The target is a bacterial DM2 domain-containing protein.

Target sequence: MAETKKKTDGLNRPVQPSPELGAVVGTKPLTRAEVVSAMWAYIKKNSLQDPANKRDILADAKLAKVFGKDKVTMFEMNKLISPHLKPVG

Starting antibody Fv, with the heavy chain (HC) and light chain (LC) each numbered sequentially: VH: QVQLVQSGAEVKKPGASVKVSCKASGYTFSIFTINWVRQAPGQGLEWMGWIIRIADATDYAQKVQGRVTMTADTSTSTAYMDLRSLRSDDTAVYYCARLYKDGGVKELDVWGQGTTVTVSS VL: DIVMTQTPLSLSVTPGQPASISCKSSQSLVDSDGDTQLYWYLQKPGQPPQLLIYEVSNRASGVPDRFSGSGSGTDFTLKISRVEAEDVGIYYCMQGLDPRLTFGQGTKVEIK

Backbone model:
Amino acid sequence: MAETKKKTDGLNRPVQPSPELGAVVGTKPLTRAEVVSAMWAYIKKNSLQDPANKRDILADAKLAKVFGKDKVTMFEMNKLISPHLKPVG
Amino acid sequence: QVQLVQSGAEVKKPGASVKVSCKASGYTFSIFTINWVRQAPGQGLEWMGWIIRIADATDYAQKVQGRVTMTADTSTSTAYMDLRSLRSDDTAVYYCARLYKDGGVKELDVWGQGTTVTVSS
Amino acid sequence: DIVMTQTPLSLSVTPGQPASISCKSSQSLVDSDGDTQLYWYLQKPGQPPQLLIYEVSNRASGVPDRFSGSGSGTDFTLKISRVEAEDVGIYYCMQGLDPRLTFGQGTKVEIK
């Protein structure tokens, strides 16, 4: 049950999204790279980037449950999704 | 197998422009930030800016703001750094590097081989 | 921008002897989660930089255990317990707290 913060090849290991993240990226296991891609697909589809500052994400109701706040930078977004991912296996 | 391969050396005159390419392979290109870092002869590393294609976002160092444009082409997995109005103090090796972000870790984990740009009259 | 200051700028070390490099930041590098965004890179002759240490004290994959990092807040140290010939190069600290990345001036390590 160790969640690692090591720089590794972990981007291709499958992870299980939490129910909250699953509402955005789907509930089936996927890789971390696929999670990030699906997050961005959702953000772009719903026009959630701040038009005045594209590095900022304006959370809708679903993303607010993942982030715990209404506005995040794209740099902190990847950090905020980590508690929502469990290794498969 | 993550690699960044850069275009070849350039010799330019003051006032010209240079466009350095950085082709990525082995990972999902559009979701990672590509940073550009240069190193003048005998000097340290100087951050120039970053681009993240999926967010359509960039940021540039103040020293080069207004003279630099960073772009990326997802279809070829290639990032570009275009530096205009070149001066002799732009002579440097230019590196592209991937910013790795996993759980808050923010390091430049993969670097290109470097592109030497020489600006001389 | 966050200023990173390294000392010394140059070290000449007898093989097998220890080396120590100091890095100071103009502000705390502790982020909102309590993680400290300080990184060490080694640039060997003729090569691009490579990551040695992430988040103050964690060795990157393949980095020998003779390398160790320590520090907190604004004051950081990289130590090499026994310098070997392959350790020659320029060592840089880097802050990752602000996305506008900044590096120390570099410390050139040579073998005498």

All structures and effects on binding described here come from computation, and none was measured in an experiment.

## Step 1: HC D59P

HC D59P was predicted to impair binding, so the starting design remained the parent sequence. The aspartate, in CDR-H2, had formed a salt bridge with target R55. Proline made no lasting contact, and the antibody adopted a different pose. Both the missing charge and proline's restricted backbone may have contributed.

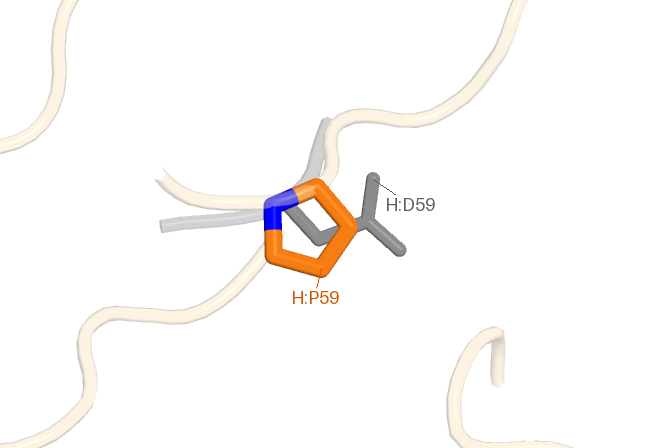
HC D59P, with the old binder laid onto the new pose and no target residue near enough to draw; close-ups show old side chains in gray, new ones in orange and target residues in blue. Only one of the repeated predictions is pictured each time, with dashes for its possible hydrogen bonds; the text goes by what most predictions agree on, which may be fewer bonds.

## Step 2: HC R98Y

Predicted binding improved with HC R98Y, which entered the parent sequence. Neither residue at this CDR-H3 position held a target contact, so the effect was probably indirect. The pose shifted: HC I31 traded target A33 for W40, HC F32 reached target V36, and HC W50 settled against target R55.

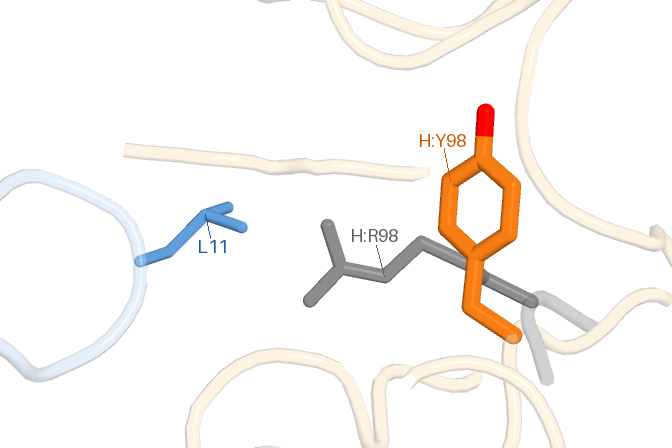
HC R98Y, shown with target L11.

## Step 3: HC D102T/L108V

The CDR-H3 pair HC D102T/L108V was predicted to impair binding and was dropped. HC D102 had rested on target F75 and made a backbone hydrogen bond to target N78, and threonine kept neither. HC position 108 only grazed target L11 with either side chain. The pose also moved, undoing contacts with target V36 and W40.

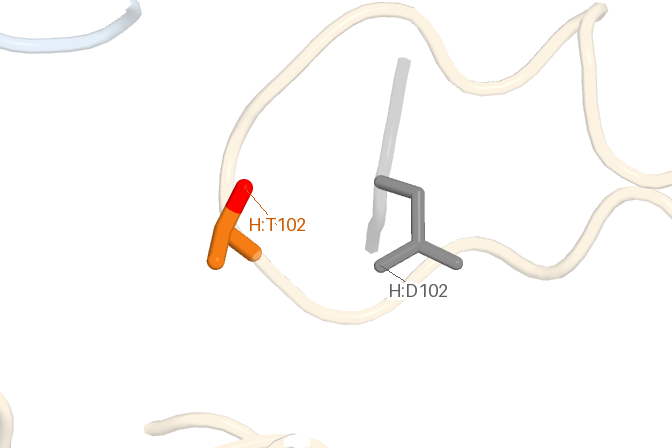
HC D102T, with the old binder laid onto the new pose and no target residue within drawing range.

## Step 4: HC F32W/LC P99E

HC F32W/LC P99E improved predicted binding, and both replacements were kept. In CDR-H1, the larger tryptophan ring retained target L11 and V36 and added A33. In CDR-L3, proline's contact with target F75 gave way to a glutamate salt bridge with target R55. Broader nonpolar coverage and charge pairing are both plausible contributors.

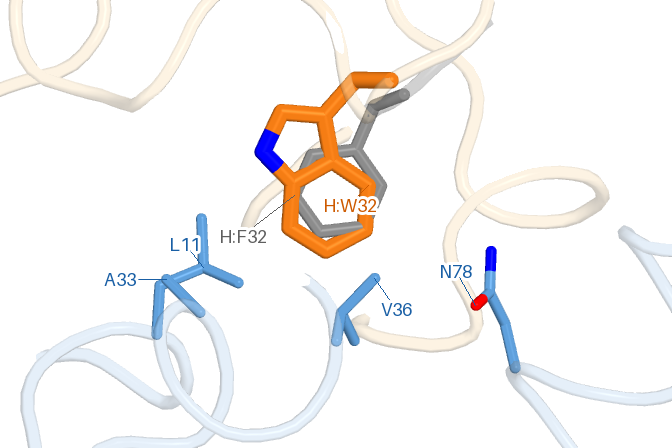
HC F32W among target L11, A33, V36 and N78.

## Step 5: HC I54L/LC E99P

HC I54L/LC E99P was predicted to impair binding greatly, and the parent sequence stood. Leucine in CDR-H2 preserved the contact with target W40 and the backbone hydrogen bond to target K44. Proline returned to target F75 at the cost of the R55 salt bridge. That is the more visible loss, but CDR-H1 also lost packing, and leucine may share responsibility.

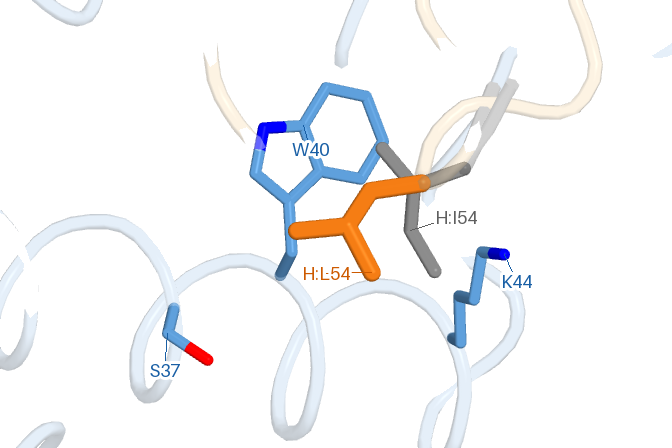
HC I54L beside target S37, W40 and K44.

## Step 6: HC I54N/LC D33T

Combining HC I54N/LC D33T impaired predicted binding, so neither was retained. Asparagine still met target W40 and K44, although a polar amide is generally a poorer partner for an aromatic face. In CDR-L1, threonine escaped the like charge of target E76, hydrogen-bonded to target K79 and touched L80, but gave up a salt bridge with target K69.

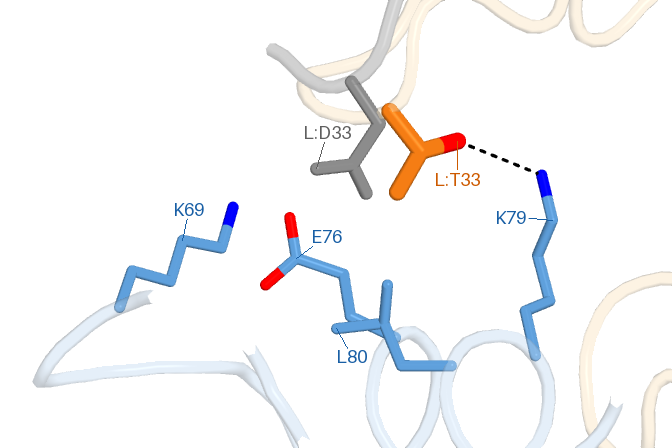
LC D33T with target K69, E76, K79 and L80.

## Step 7: HC A55N/LC D35Q

A large impairment of binding was predicted for HC A55N/LC D35Q, which was set aside. Asparagine stayed on target W40 but lacked alanine's backbone hydrogen bond to target Q49, and neighboring HC D56 lost its salt bridge with target K44. Neutral glutamine forfeited the salt bridge between LC D35 and target K79. Either region could account for the decline.

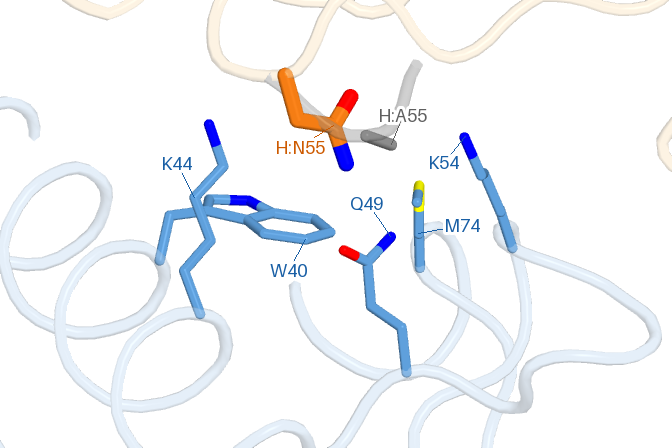
HC A55N among target W40, K44, Q49, K54 and M74.

## Step 8: HC D56G/G103E

HC D56G/G103E was predicted to impair binding and was not carried forward. Glycine at HC position 56 removed the salt bridge with target K44 and only brushed target K54. Glutamate in CDR-H3 turned a marginal contact with target N78 into a hydrogen bond, apparently too little to compensate.

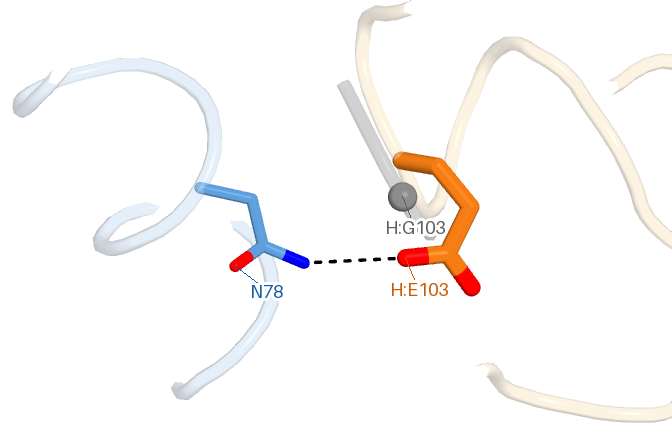
HC G103E next to target N78.

## Step 9: HC I52N/T58Q

With HC I52N/T58Q, binding was predicted to improve, and this variant became the parent sequence. The two CDR-H2 residues' own contacts do not explain why: asparagine lay against target M74 as isoleucine had, and HC position 58 stayed unengaged. Elsewhere, HC Y27 gained target A33, HC A55 gained target M74, and HC D56 switched from target K44 to K54, suggesting that the loops had resettled.

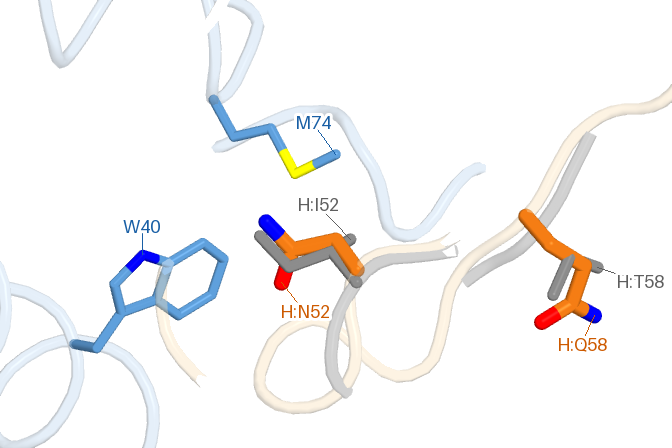
HC I52N/T58Q, shown with target W40 and M74.

## Step 10: HC T33W

On its own, HC T33W greatly impaired predicted binding and was discarded. Threonine had touched target F75, while tryptophan reached M74 as well. However, HC I31 came off target W40, and HC W32 came off target L11 and V36. The new ring seems to have disturbed its CDR-H1 neighbors, a cost that a salt bridge from HC D59 to target R55 did not offset.

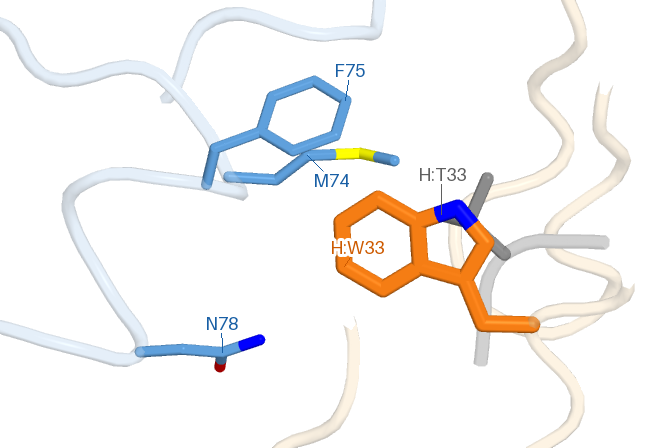
HC T33W beside target M74, F75 and N78.

## Step 11: HC I54M

HC I54M left predicted binding essentially unchanged, and the parent sequence kept isoleucine. Methionine held target W40 and the backbone hydrogen bond to target K44, though packing against K44 lapsed, as did the contact between HC Y27 and target A33. A flexible nonpolar side chain appears to be an adequate substitute here.

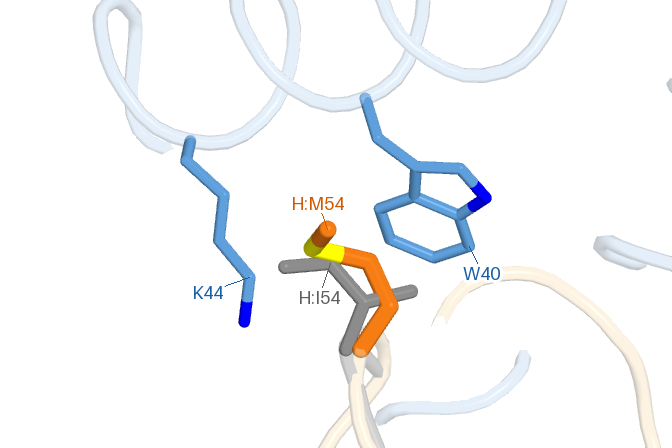
HC I54M with target W40 and K44.

## Step 12: HC W32F/E107I

The replacements HC W32F/E107I were predicted to impair binding and were not adopted. The smaller ring kept target L11 and V36 but no longer reached A33, and HC I31 lost target W40. In CDR-H3, isoleucine gave up only a faint contact with target G10, although HC V105 also left target L11. This fits a preference for tryptophan without isolating it.

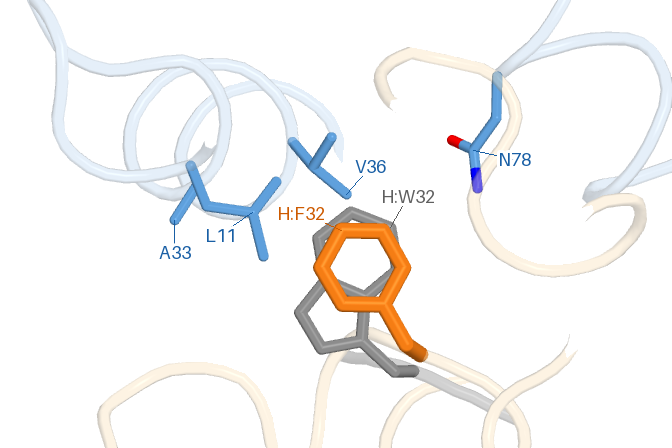
HC W32F among target L11, A33, V36 and N78.

## Step 13: HC T33V/E107A

Predicted binding was severely impaired by HC T33V/E107A, leaving the parent sequence in place. Valine touched target F75 just as threonine had, and alanine lost only a glancing contact with target G10, so the direct changes explain little. Nearby, HC I31, W32 and D102 lost target W40, V36 and F75, respectively. The hydroxyl or the glutamate may have helped position these loops.

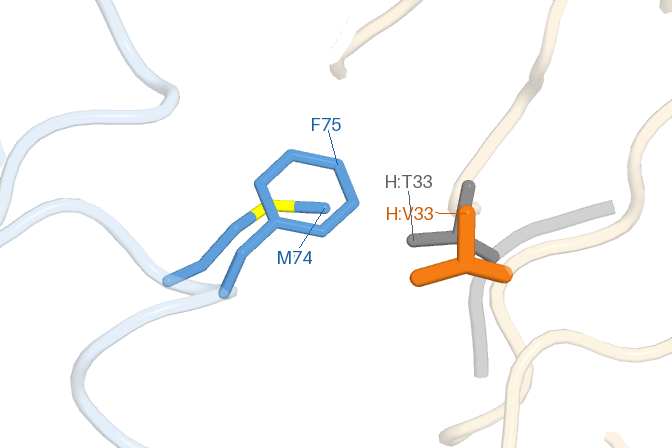
HC T33V next to target M74 and F75.

## Step 14: HC W50M/N52D

HC W50M/N52D was predicted to impair binding sharply and was rejected. The broad ring of HC W50 had spanned target R55, M74 and F75, all of which methionine merely skimmed. Aspartate maintained the contact with target M74 but placed a charge against a nonpolar side chain, possibly adding to the cost of the lost packing.

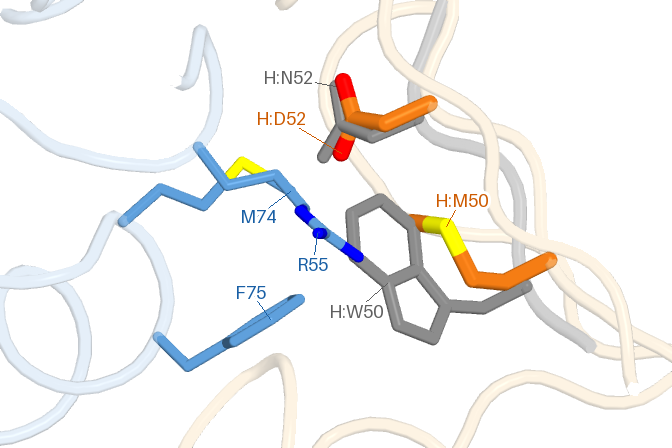
HC W50M/N52D with target R55, M74 and F75.

## Step 15: HC V105Q

No appreciable change in binding was predicted for HC V105Q, so valine stayed. It had nestled against target G10, L11 and R32 from CDR-H3. Glutamine kept the latter two contacts and hydrogen-bonded to the backbone of target G10. Meanwhile HC E107 took over from HC W32 on target L11, and the gains and losses apparently balanced.

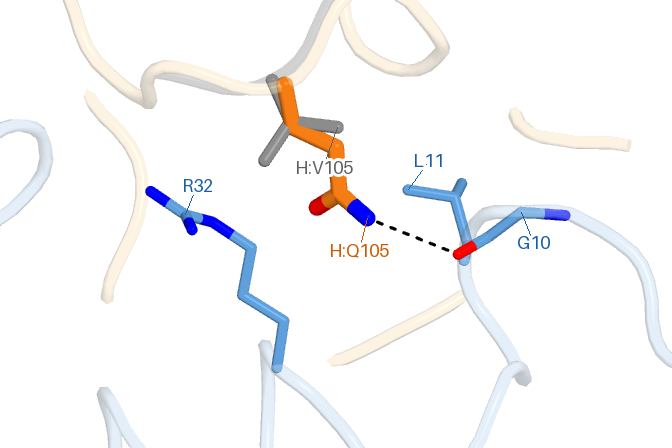
HC V105Q beside target G10, L11 and R32.

## Step 16: HC W32F/T33I

The adjacent replacements HC W32F/T33I impaired predicted binding and were dropped. Isoleucine added target M74 to the existing F75 contact, but phenylalanine held none of tryptophan's contacts with target L11, A33 and V36. As in step 10, extra reach at HC position 33 came with poorer packing by its neighbors.

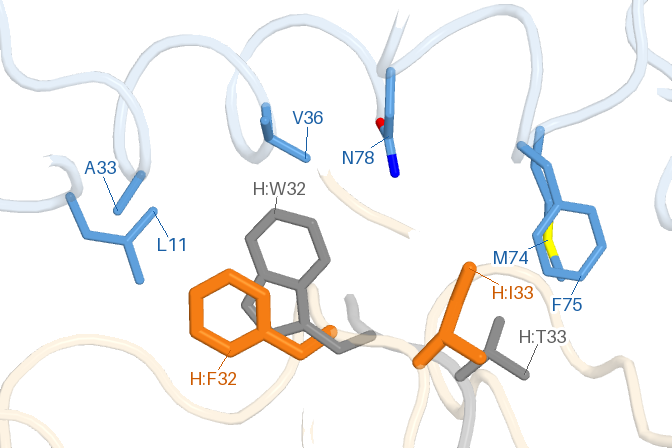
HC W32F/T33I among target L11, A33, V36, M74, F75 and N78.

## Step 17: HC I54L/D102Y

HC I54L/D102Y was predicted to impair binding, and the parent sequence was retained. The local contacts offer no explanation, since leucine still engaged target W40 and K44, and tyrosine still engaged target F75 and N78. The cost may have arisen farther away, where LC S32 lost target K69, LC D33 lost target K79, and HC Y27 lost target A33.

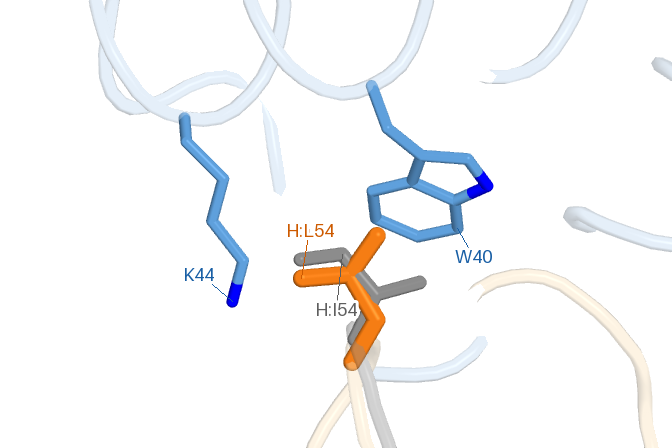
HC I54L with target W40 and K44.

## What the predictions favor

The best-ranked variant was the one from step 9, carrying HC F32W/I52N/T58Q/R98Y and LC P99E. It was predicted to bind far better than the starting design.

Its sequence: VH: QVQLVQSGAEVKKPGASVKVSCKASGYTFSIWTINWVRQAPGQGLEWMGWINRIADAQDYAQKVQGRVTMTADTSTSTAYMDLRSLRSDDTAVYYCAYLYKDGGVKELDVWGQGTTVTVSS VL: DIVMTQTPLSLSVTPGQPASISCKSSQSLVDSDGDTQLYWYLQKPGQPPQLLIYEVSNRASGVPDRFSGSGSGTDFTLKISRVEAEDVGIYYCMQGLDERLTFGQGTKVEIK

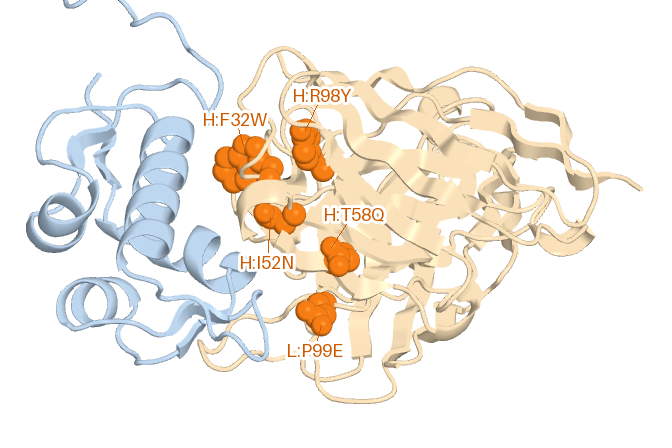
The whole final complex, with the target in pale blue, the binder in pale orange and side chains that differ from the start as orange spheres.

The predictions favor aromatic and aliphatic coverage of two target patches. HC I31 and W32 covered target L11, A33, V36 and W40, with HC I54 and A55 also meeting that tryptophan. HC W50 spread over target M74 and F75, supported by HC T33, N52 and D102. Methionine was tolerated at HC position 54, and glutamine at HC position 105. Tyrosine was preferred to arginine at HC position 98 despite making no steady contact.

Around these patches, the predictions favor acidic side chains facing the target's basic ones: LC E99 for target R55, HC D56 for target K54 or K44, and LC D31, D33 and D35 for the target K69 and K79 region.

They argue against proline at HC position 59 and tryptophan at HC position 33, where every variant lacking threonine fared worse. Removing the salt-bridging acids, shrinking HC W32 or W50, and replacing HC A55 or D102 also look unfavorable, though that evidence comes mostly from paired replacements. An added contact is unlikely to pay if it pulls CDR-H1 off its nonpolar patch.